The target is the N-terminal domain of a resolvase from Lachnospiraceae.

Target sequence: MENQKHQYTALYERTNHMSGPYELNGILTQKELLTEYAKSHNFSEIKHYSDEGVSGTKFDRPTLNELLREAEAGNISTVIVKDVSRIGREMVAVLHIVAELKKNNVRVITVAEGLDTCSEAWKGVL

Starting binder sequence: MSEYEELLKRVFPGSDEDKKKAEKVLKFAEKNFDDFREEVADLGLEEILKFFDKKLDEFAEELDDDDDDDVYSAIQGVFIKFIADYKEEKEQ

Structure prediction before any mutation:
């Protein structure tokens, strides 16, 4: 029996302004943090999605929108972000994005808060 | 409070200015969270999040940093931790 489904772990990074390489929450720092997290937790097949200099609003995030389309297509198993604010500045908007990902069977992890939609302790928080 | 401190260290690692912002966020949590438990009682998740979106905007404005992603990260993280703890308390 052949494995006919290939899914990857999406690592999403976002800043609201162009970032320098040493900024605390800049794109490079987020990429390094998320890559290390994925390796240490045995997430393989990673792909970075980055929106640099893009507001945390719904309409200004072309790479997040691409990620959501890939999730709908069944290509993504897990999305990992540094923290909730990368998904959005409004918690209600974050709820709706996380709900869309969950509808498409995508696990969502936020490293800073420890949110994990597959964890019983976090079930129903978002 | 140590869990909130550890969360904020992950959001604000490093500078003395970041430590001052983290302390302000912690003081906000200590001052308000007992009252928040009463205000969100019997609300559904979306209404709880709407309540916290209003508080998020108020506190970010109070810090004079309402355009700062890192401030939003800190406040949202604290609110998410509160919601998780609140729901765990209600299940037990």
């Amino acid at each position: 029996m052949e494995n006919q489904k290939h899914q990857y772990t999406a690592l999403y990074e976002r800043t609201n302004h162009m970032s320098g390489p040493y900024e605390l929450n800049g794109i490079l720092t987020q990429k390094e943090l998320l890559t290390e997290y994925a390796k240490s937790h045995n997430f393989s097949e990673i792909k970075h999605y980055s929106d640099e200099g893009v507001s945390g609003t719904k309409f200004d995030r072309p790479t997040l929108n691409e990620l959501l389309r890939e999730a709908e297509a069944g290509n993504i198993s897990t999305v990992i972000v540094k923290d909730v604010s990368r998904i959005g500045r409004e918690m209600v908007a974050v709820l709706h994005i996380v709900a869309e990902l969950k509808k498409n069977n995508v696990r969502v992890i936020t490293v800073a808060e420890g949110l994990d939609t597959c964890s019983e302790a976090w079930k129903g928080v978002l | 409070m140590s869990e909130y401190e550890e969360l904020l260290k992950r959001v604000f690692p490093g500078s003395d200015e970041d430590k001052k912002k983290a302390e302000k966020v912690l003081k906000f949590a200590e001052k308000n969270f007992d009252d928040f438990r009463e205000e969100v009682a019997d609300l559904g998740l979306e209404e709880i999040l709407k309540f916290f979106d209003k508080k998020l905007d108020e506190f970010a404005e109070e810090l004079d940093d309402d355009d700062d992603d890192d401030v939003y990260s800190a406040i949202q993280g604290v609110f998410i931790k509160f919601i998780a703890d609140y729901k765990e308390e209600k299940e037990q």

All structures and binding changes here are computed, not measured, and reflect how a predictive model rates each variant's interface.

## Mutant 1

The L45T/Q76H variant is predicted to bind about as well as the starting design, which remains the parent. T45 trades contact with target V125 for a backbone hydrogen bond to target G124. H76 still lies against target S85 and R89 and adds M91, but loses the hydrogen bond to the G88 backbone. These exchanges may offset each other.

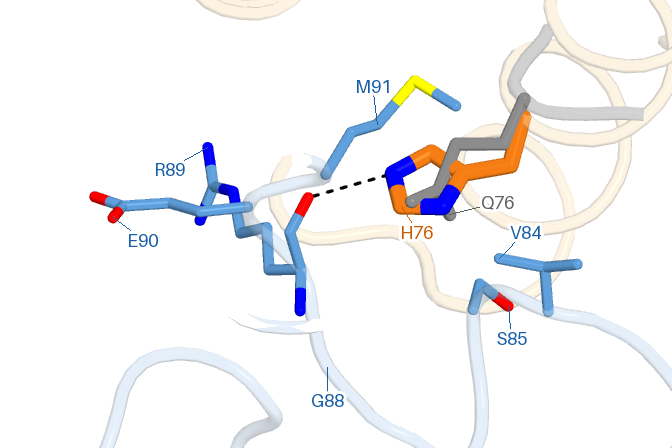
Q76H near target S85, G88, R89 and M91, with the old side chain gray, the new one orange and target residues blue. Each close-up shows one of several predicted models, with close polar atoms joined by dashes; the text counts only contacts that most of the models share.

## Mutant 2

With L7I/S73A, modelled binding rises, and this mutant becomes the parent. In helix 1, I7 only grazes target A112 and E113, whereas leucine rested against E113. In helix 4, A73 gives up hydrogen bonds to target D83, S85 and R86 and simply sits against D83. Those bonds may not repay the cost of burying a hydroxyl, though neither substitution is isolated.

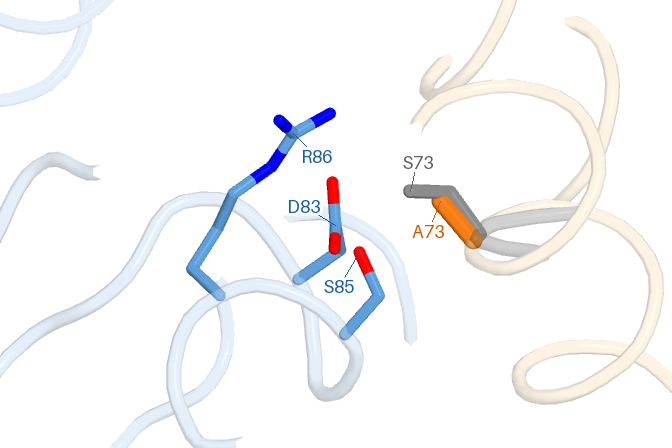
S73A beside target D83, S85 and R86.

## Mutant 3

The prediction for V11M/Y72R is a gain, and both substitutions are carried forward. V11 made a backbone hydrogen bond to target N25, while the longer methionine reaches target D83 and A112. R72 keeps tyrosine's contact with target R89 and adds a hydrogen bond to its backbone. The added contacts plausibly outweigh the repulsion between the arginines.

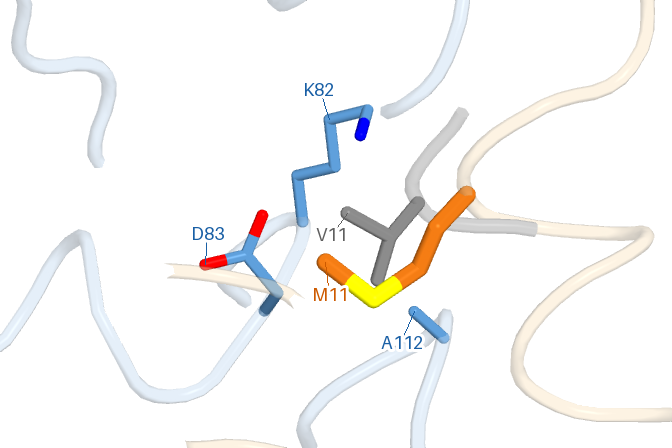
V11M with target K82, D83 and A112.

## Mutant 4

With D53W/Q76E introduced, predicted affinity falls sharply, and the model cannot place the binder reliably. In the parent, D53 in helix 3 hydrogen-bonds to the backbone of target M91 and V92, and Q76 to that of target G88. Tryptophan cannot accept hydrogen bonds as aspartate does, and glutamate cannot donate them as glutamine does, so either could be responsible.

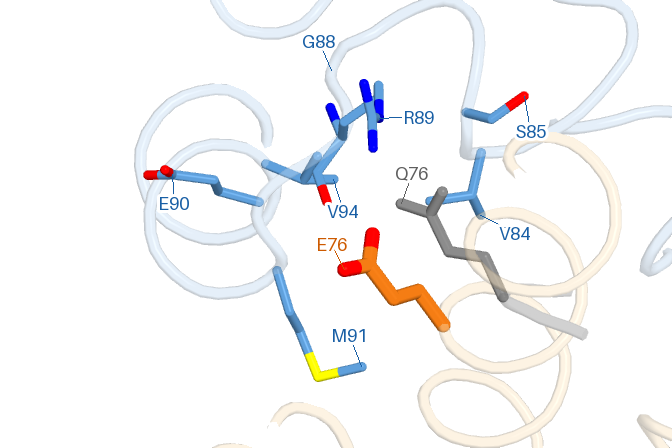
Q76E among target V84, S85, G88, R89 and M91.

## Mutant 5

F12L/F52Q likely gives a poorer binder than the parent, according to the model. Shortening loop residue F12 removes its contact with target L24. Q52 still meets target M91, but offers a polar amide to a hydrophobic side chain. Both substitutions plausibly weaken nonpolar contact.

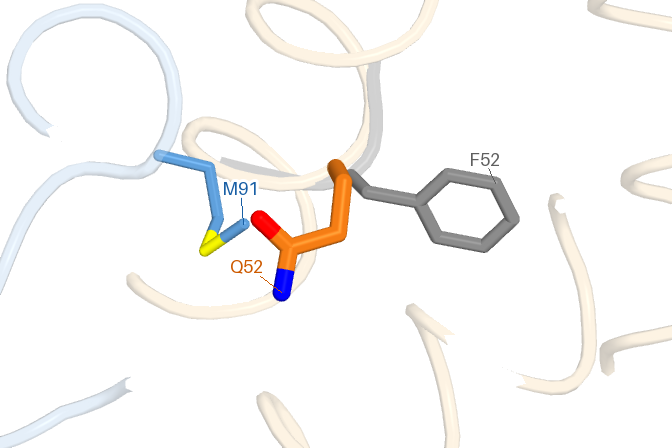
F52Q next to target M91.

## Mutant 6

The F12L/E91N variant is scored as detrimental to predicted binding. L12 again fails to hold target L24, and binder residue 91 has no stable contact as either glutamate or asparagine. The substitution shared with mutant 5 is therefore the likelier cause, suggesting that the aromatic ring's reach matters.

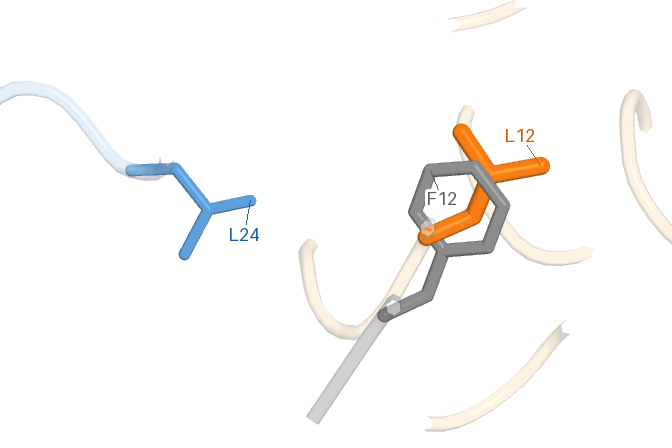
F12L next to target L24.

## Mutant 7

With M11K/D53L, modelled binding drops steeply, and no reliable complex emerges. Lysine puts a charge where methionine lay against target D83 and A112. Leucine approximates aspartate's size but cannot hydrogen-bond to the backbone of target M91 and V92. As in mutant 4, a large loss accompanies the removal of D53.

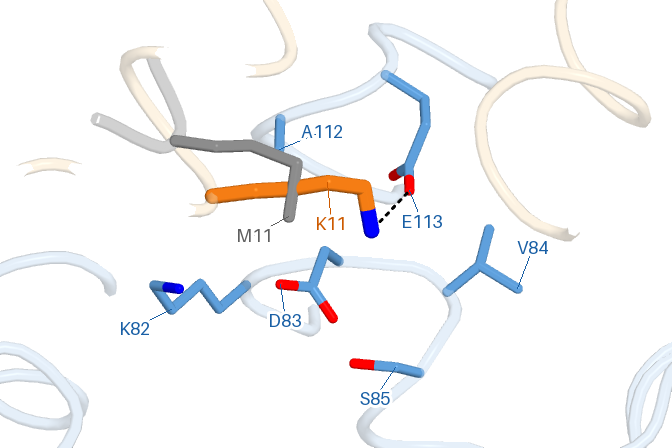
M11K near target K82, D83, A112 and E113.

## Mutant 8

The computed result for I80M/I83L is a gain, making this the new parent. M80 keeps isoleucine's contacts with target V84, M91 and W122 and extends to L126. L83 settles against target V125, which I83 only brushed. Together, these helix 4 side chains appear to fit the hydrophobic patch more closely.

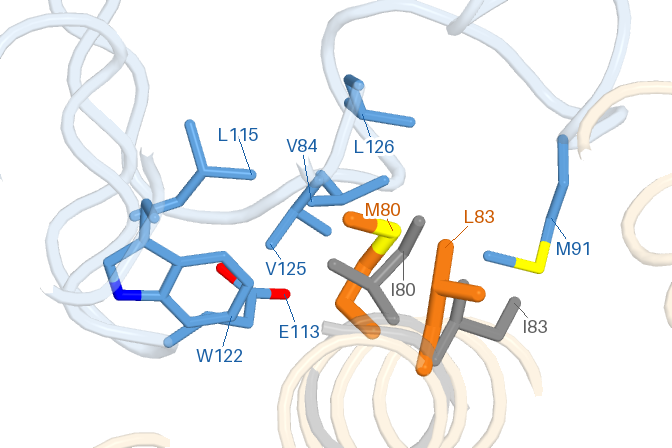
I80M and I83L with target V84, M91, W122, V125 and L126.

## Mutant 9

With P13G/E91R introduced, predicted affinity holds steady, and the parent is retained. Loop residue 13 only skims target L24 as either proline or glycine, and binder residue 91 stays clear of the target. Binder F12 loses its L24 contact without evident cost, so that contact alone may not explain the F12L results.

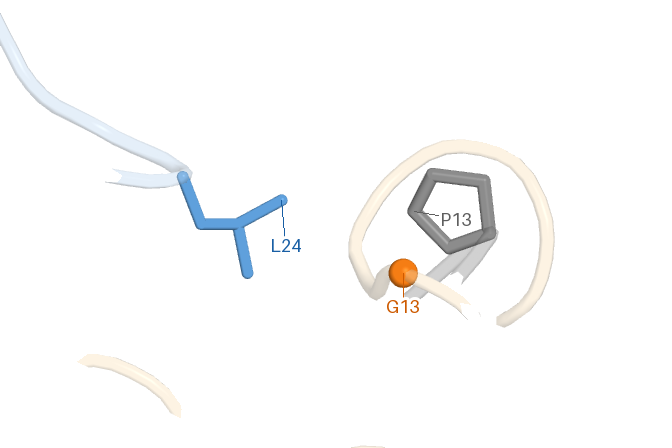
P13G near target L24.

## Mutant 10

A60E/D66E is predicted to be on par with the parent and is not kept. E60 forms a salt bridge with target R89 that alanine could not, while binder residue 66 has no lasting contact before or after. Binder D69 already pairs with R89, which may leave little to gain from another acid.

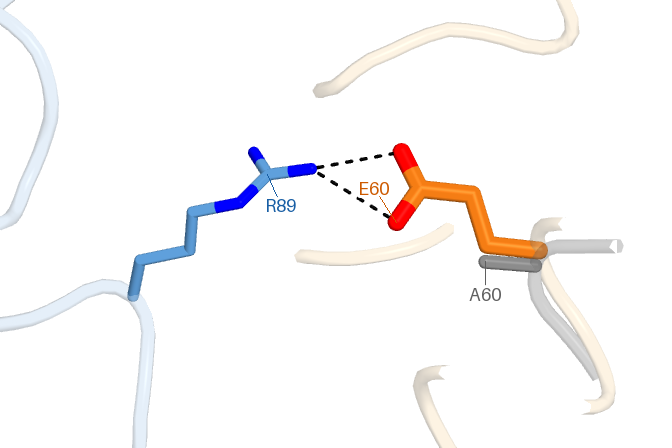
A60E beside target R89.

## Mutant 11

The R72E/M80N variant is computed to be strongly detrimental. E72 replaces repulsion with a salt bridge to target R89, but loses the backbone hydrogen bond, and binder D69 loses its own bridge to R89. N80 makes only glancing contact with target V84, M91, E113 and L126, and binder L83 and A84 come off target V125. A short polar residue in this hydrophobic patch is a plausible cause, though R72E may contribute.

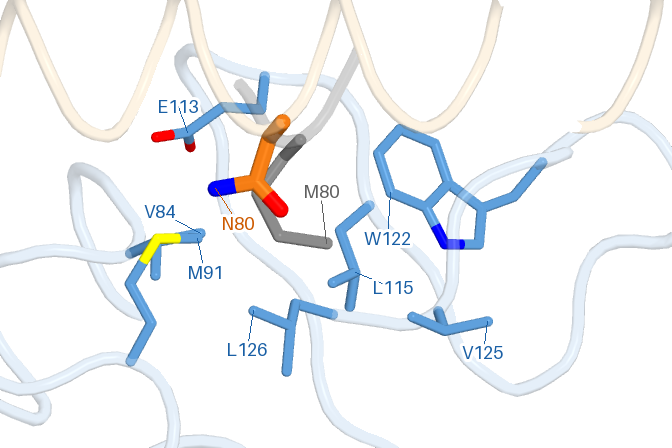
M80N facing target V84, M91, W122 and L126.

## Mutant 12

With Q76L/A84V, modelled binding is essentially unchanged, so the parent stands. L76 loses the hydrogen bond to target G88 but adds contact with target V84 and E90. The binder's new valine meets target L115, A121 and W122, where alanine met W122 and V125. Binder F12, L45 and E46 lose contacts meanwhile, perhaps cancelling the benefit.

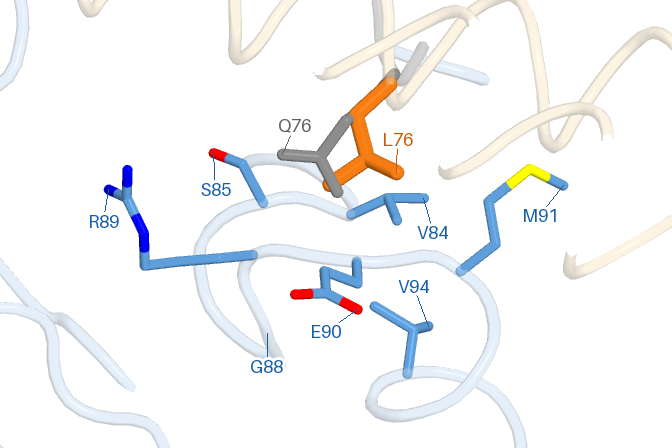
Q76L among target V84, S85, G88, R89, E90 and M91.

## Mutant 13

The prediction for E88A/E91R is no change, and neither substitution is kept. Both glutamates lie late in helix 4 and make no stable target contact. A88 makes none either, and R91 only grazes target K123, so charge here seems to matter little.

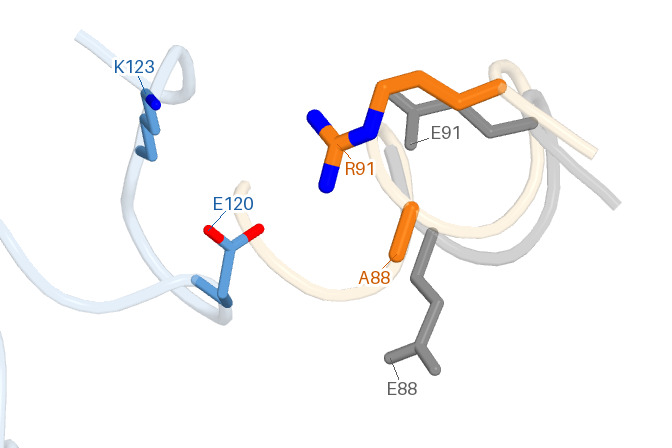
E91R and E88A near target E120 and K123.

## Mutant 14

With E46K/M80I introduced, predicted affinity stays level, and the parent is retained. K46 only brushes target V92 and L95, whereas glutamate rested on V92. I80 keeps methionine's contacts with target V84, M91, W122 and L126 and adds E113 and L115. Either hydrophobic residue appears to serve, hinting that I83L contributed to the gain in mutant 8.

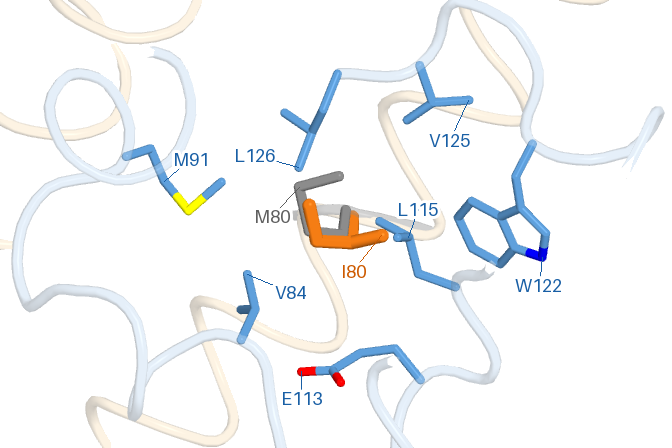
M80I with target V84, M91, E113, L115, W122 and L126.

## Mutant 15

R10Q/D53N is expected to bind far more poorly than the parent. Q10 still contacts target A112 but loses arginine's hydrogen bond to its backbone. N53 replaces repulsion from target E90 with a hydrogen bond and keeps the bond to the M91 backbone, yet loses the one to V92. Those residues begin a target helix, whose free backbone NH groups suit a carboxylate. Losing this cap could explain all three D53 mutants, although each carries a second substitution.

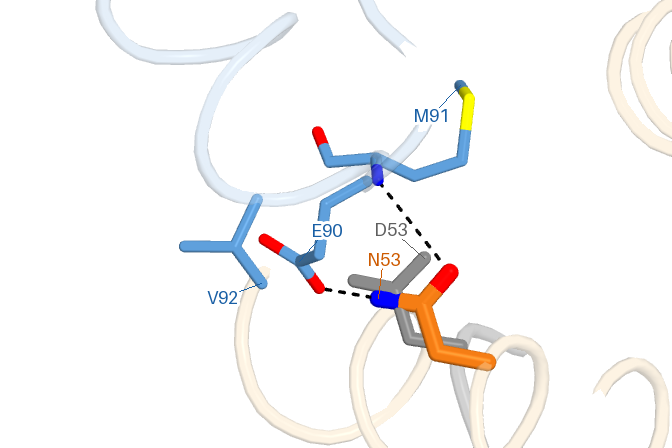
D53N beside target E90, M91 and V92.

## Mutant 16

The F79Y/L83S variant is scored as detrimental to predicted binding. Y79 makes fuller contact with target M91 than phenylalanine did, but S83 loses target V125, and binder M80 slips from target W122 and L126. The small polar serine probably leaves the hydrophobic patch less well covered, though the added tyrosine hydroxyl may also carry a cost.

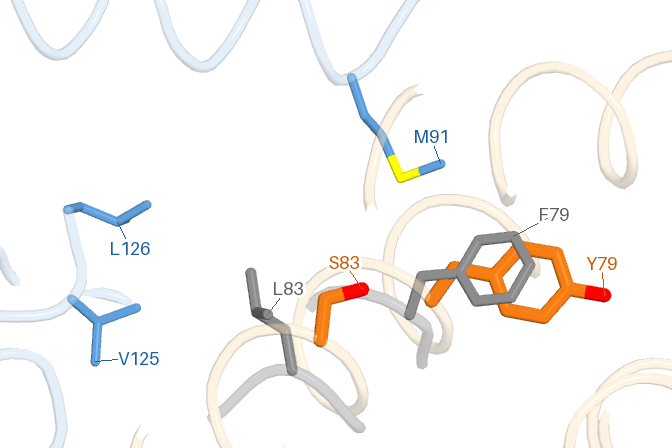
F79Y and L83S with target M91, V125 and L126.

## Mutant 17

With A73S/F79V, modelled binding drops, and the parent stands. S73 regains hydrogen bonds to target S85 and R86, which alanine only skimmed. V79 contacts target M91 more firmly, but binder F52 loses M91 and binder D69 loses its salt bridge to target R89. The result agrees with mutant 2 in favoring alanine, although both mutants that replace F79 also fare worse.

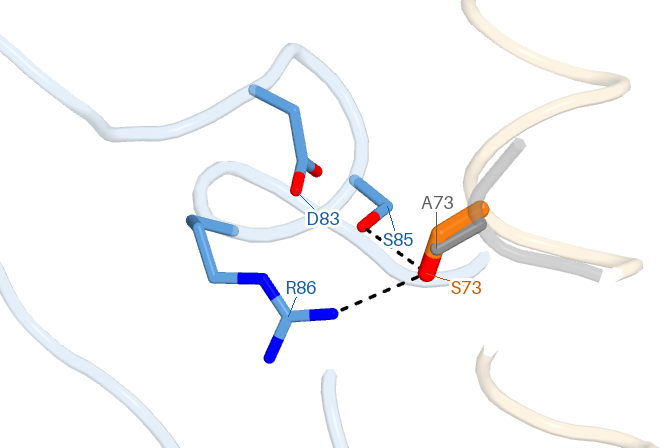
A73S beside target D83, S85 and R86.

## What the predictions favor

The best design is mutant 8, which carries L7I/V11M/Y72R/S73A/I80M/I83L. It is predicted to bind far better than the starting design, with a confidently modelled interface.

Final binder sequence: MSEYEEILKRMFPGSDEDKKKAEKVLKFAEKNFDDFREEVADLGLEEILKFFDKKLDEFAEELDDDDDDDVRAAIQGVFMKFLADYKEEKEQ

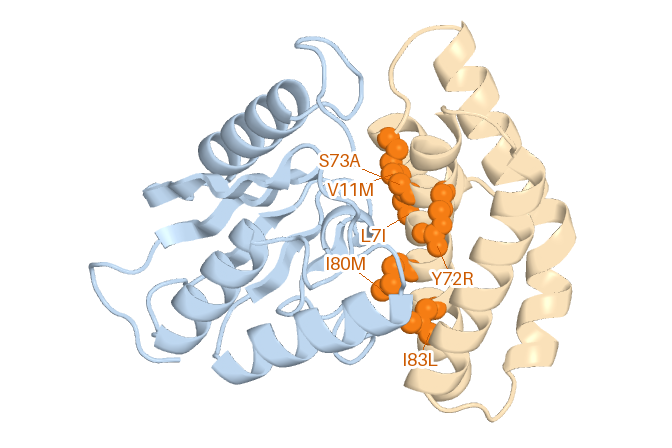
The final complex, with the target pale blue, the binder pale orange and side chains that differ from the start as orange spheres.

Because substitutions come in pairs, the preferences at single positions are inferences. The predictions most consistently favor aspartate at binder position 53, against the backbone of target M91 and V92. They also favor hydrophobic cover for target V84, M91, V92, L95, W122, V125 and L126, supplied by binder L45, L49, F52, methionine or isoleucine at 80, and leucine at 83. Phenylalanine appears preferable at 12 and 79.

Around target R89, the favored binder combines D69 for a salt bridge, R72 for a backbone hydrogen bond and a small nonpolar residue at 73. Position 76 takes glutamine, and tolerates the uncharged histidine or leucine. Near target A112, the binder uses R10 for a backbone hydrogen bond and M11 for nonpolar reach.

The predictions argue against replacing D53, even with asparagine, against shortening F12, and against polar side chains at 11, 52, 80 or 83. An extra salt bridge to target R89 brings no evident gain, nor does altering charge at binder positions 46, 88 and 91.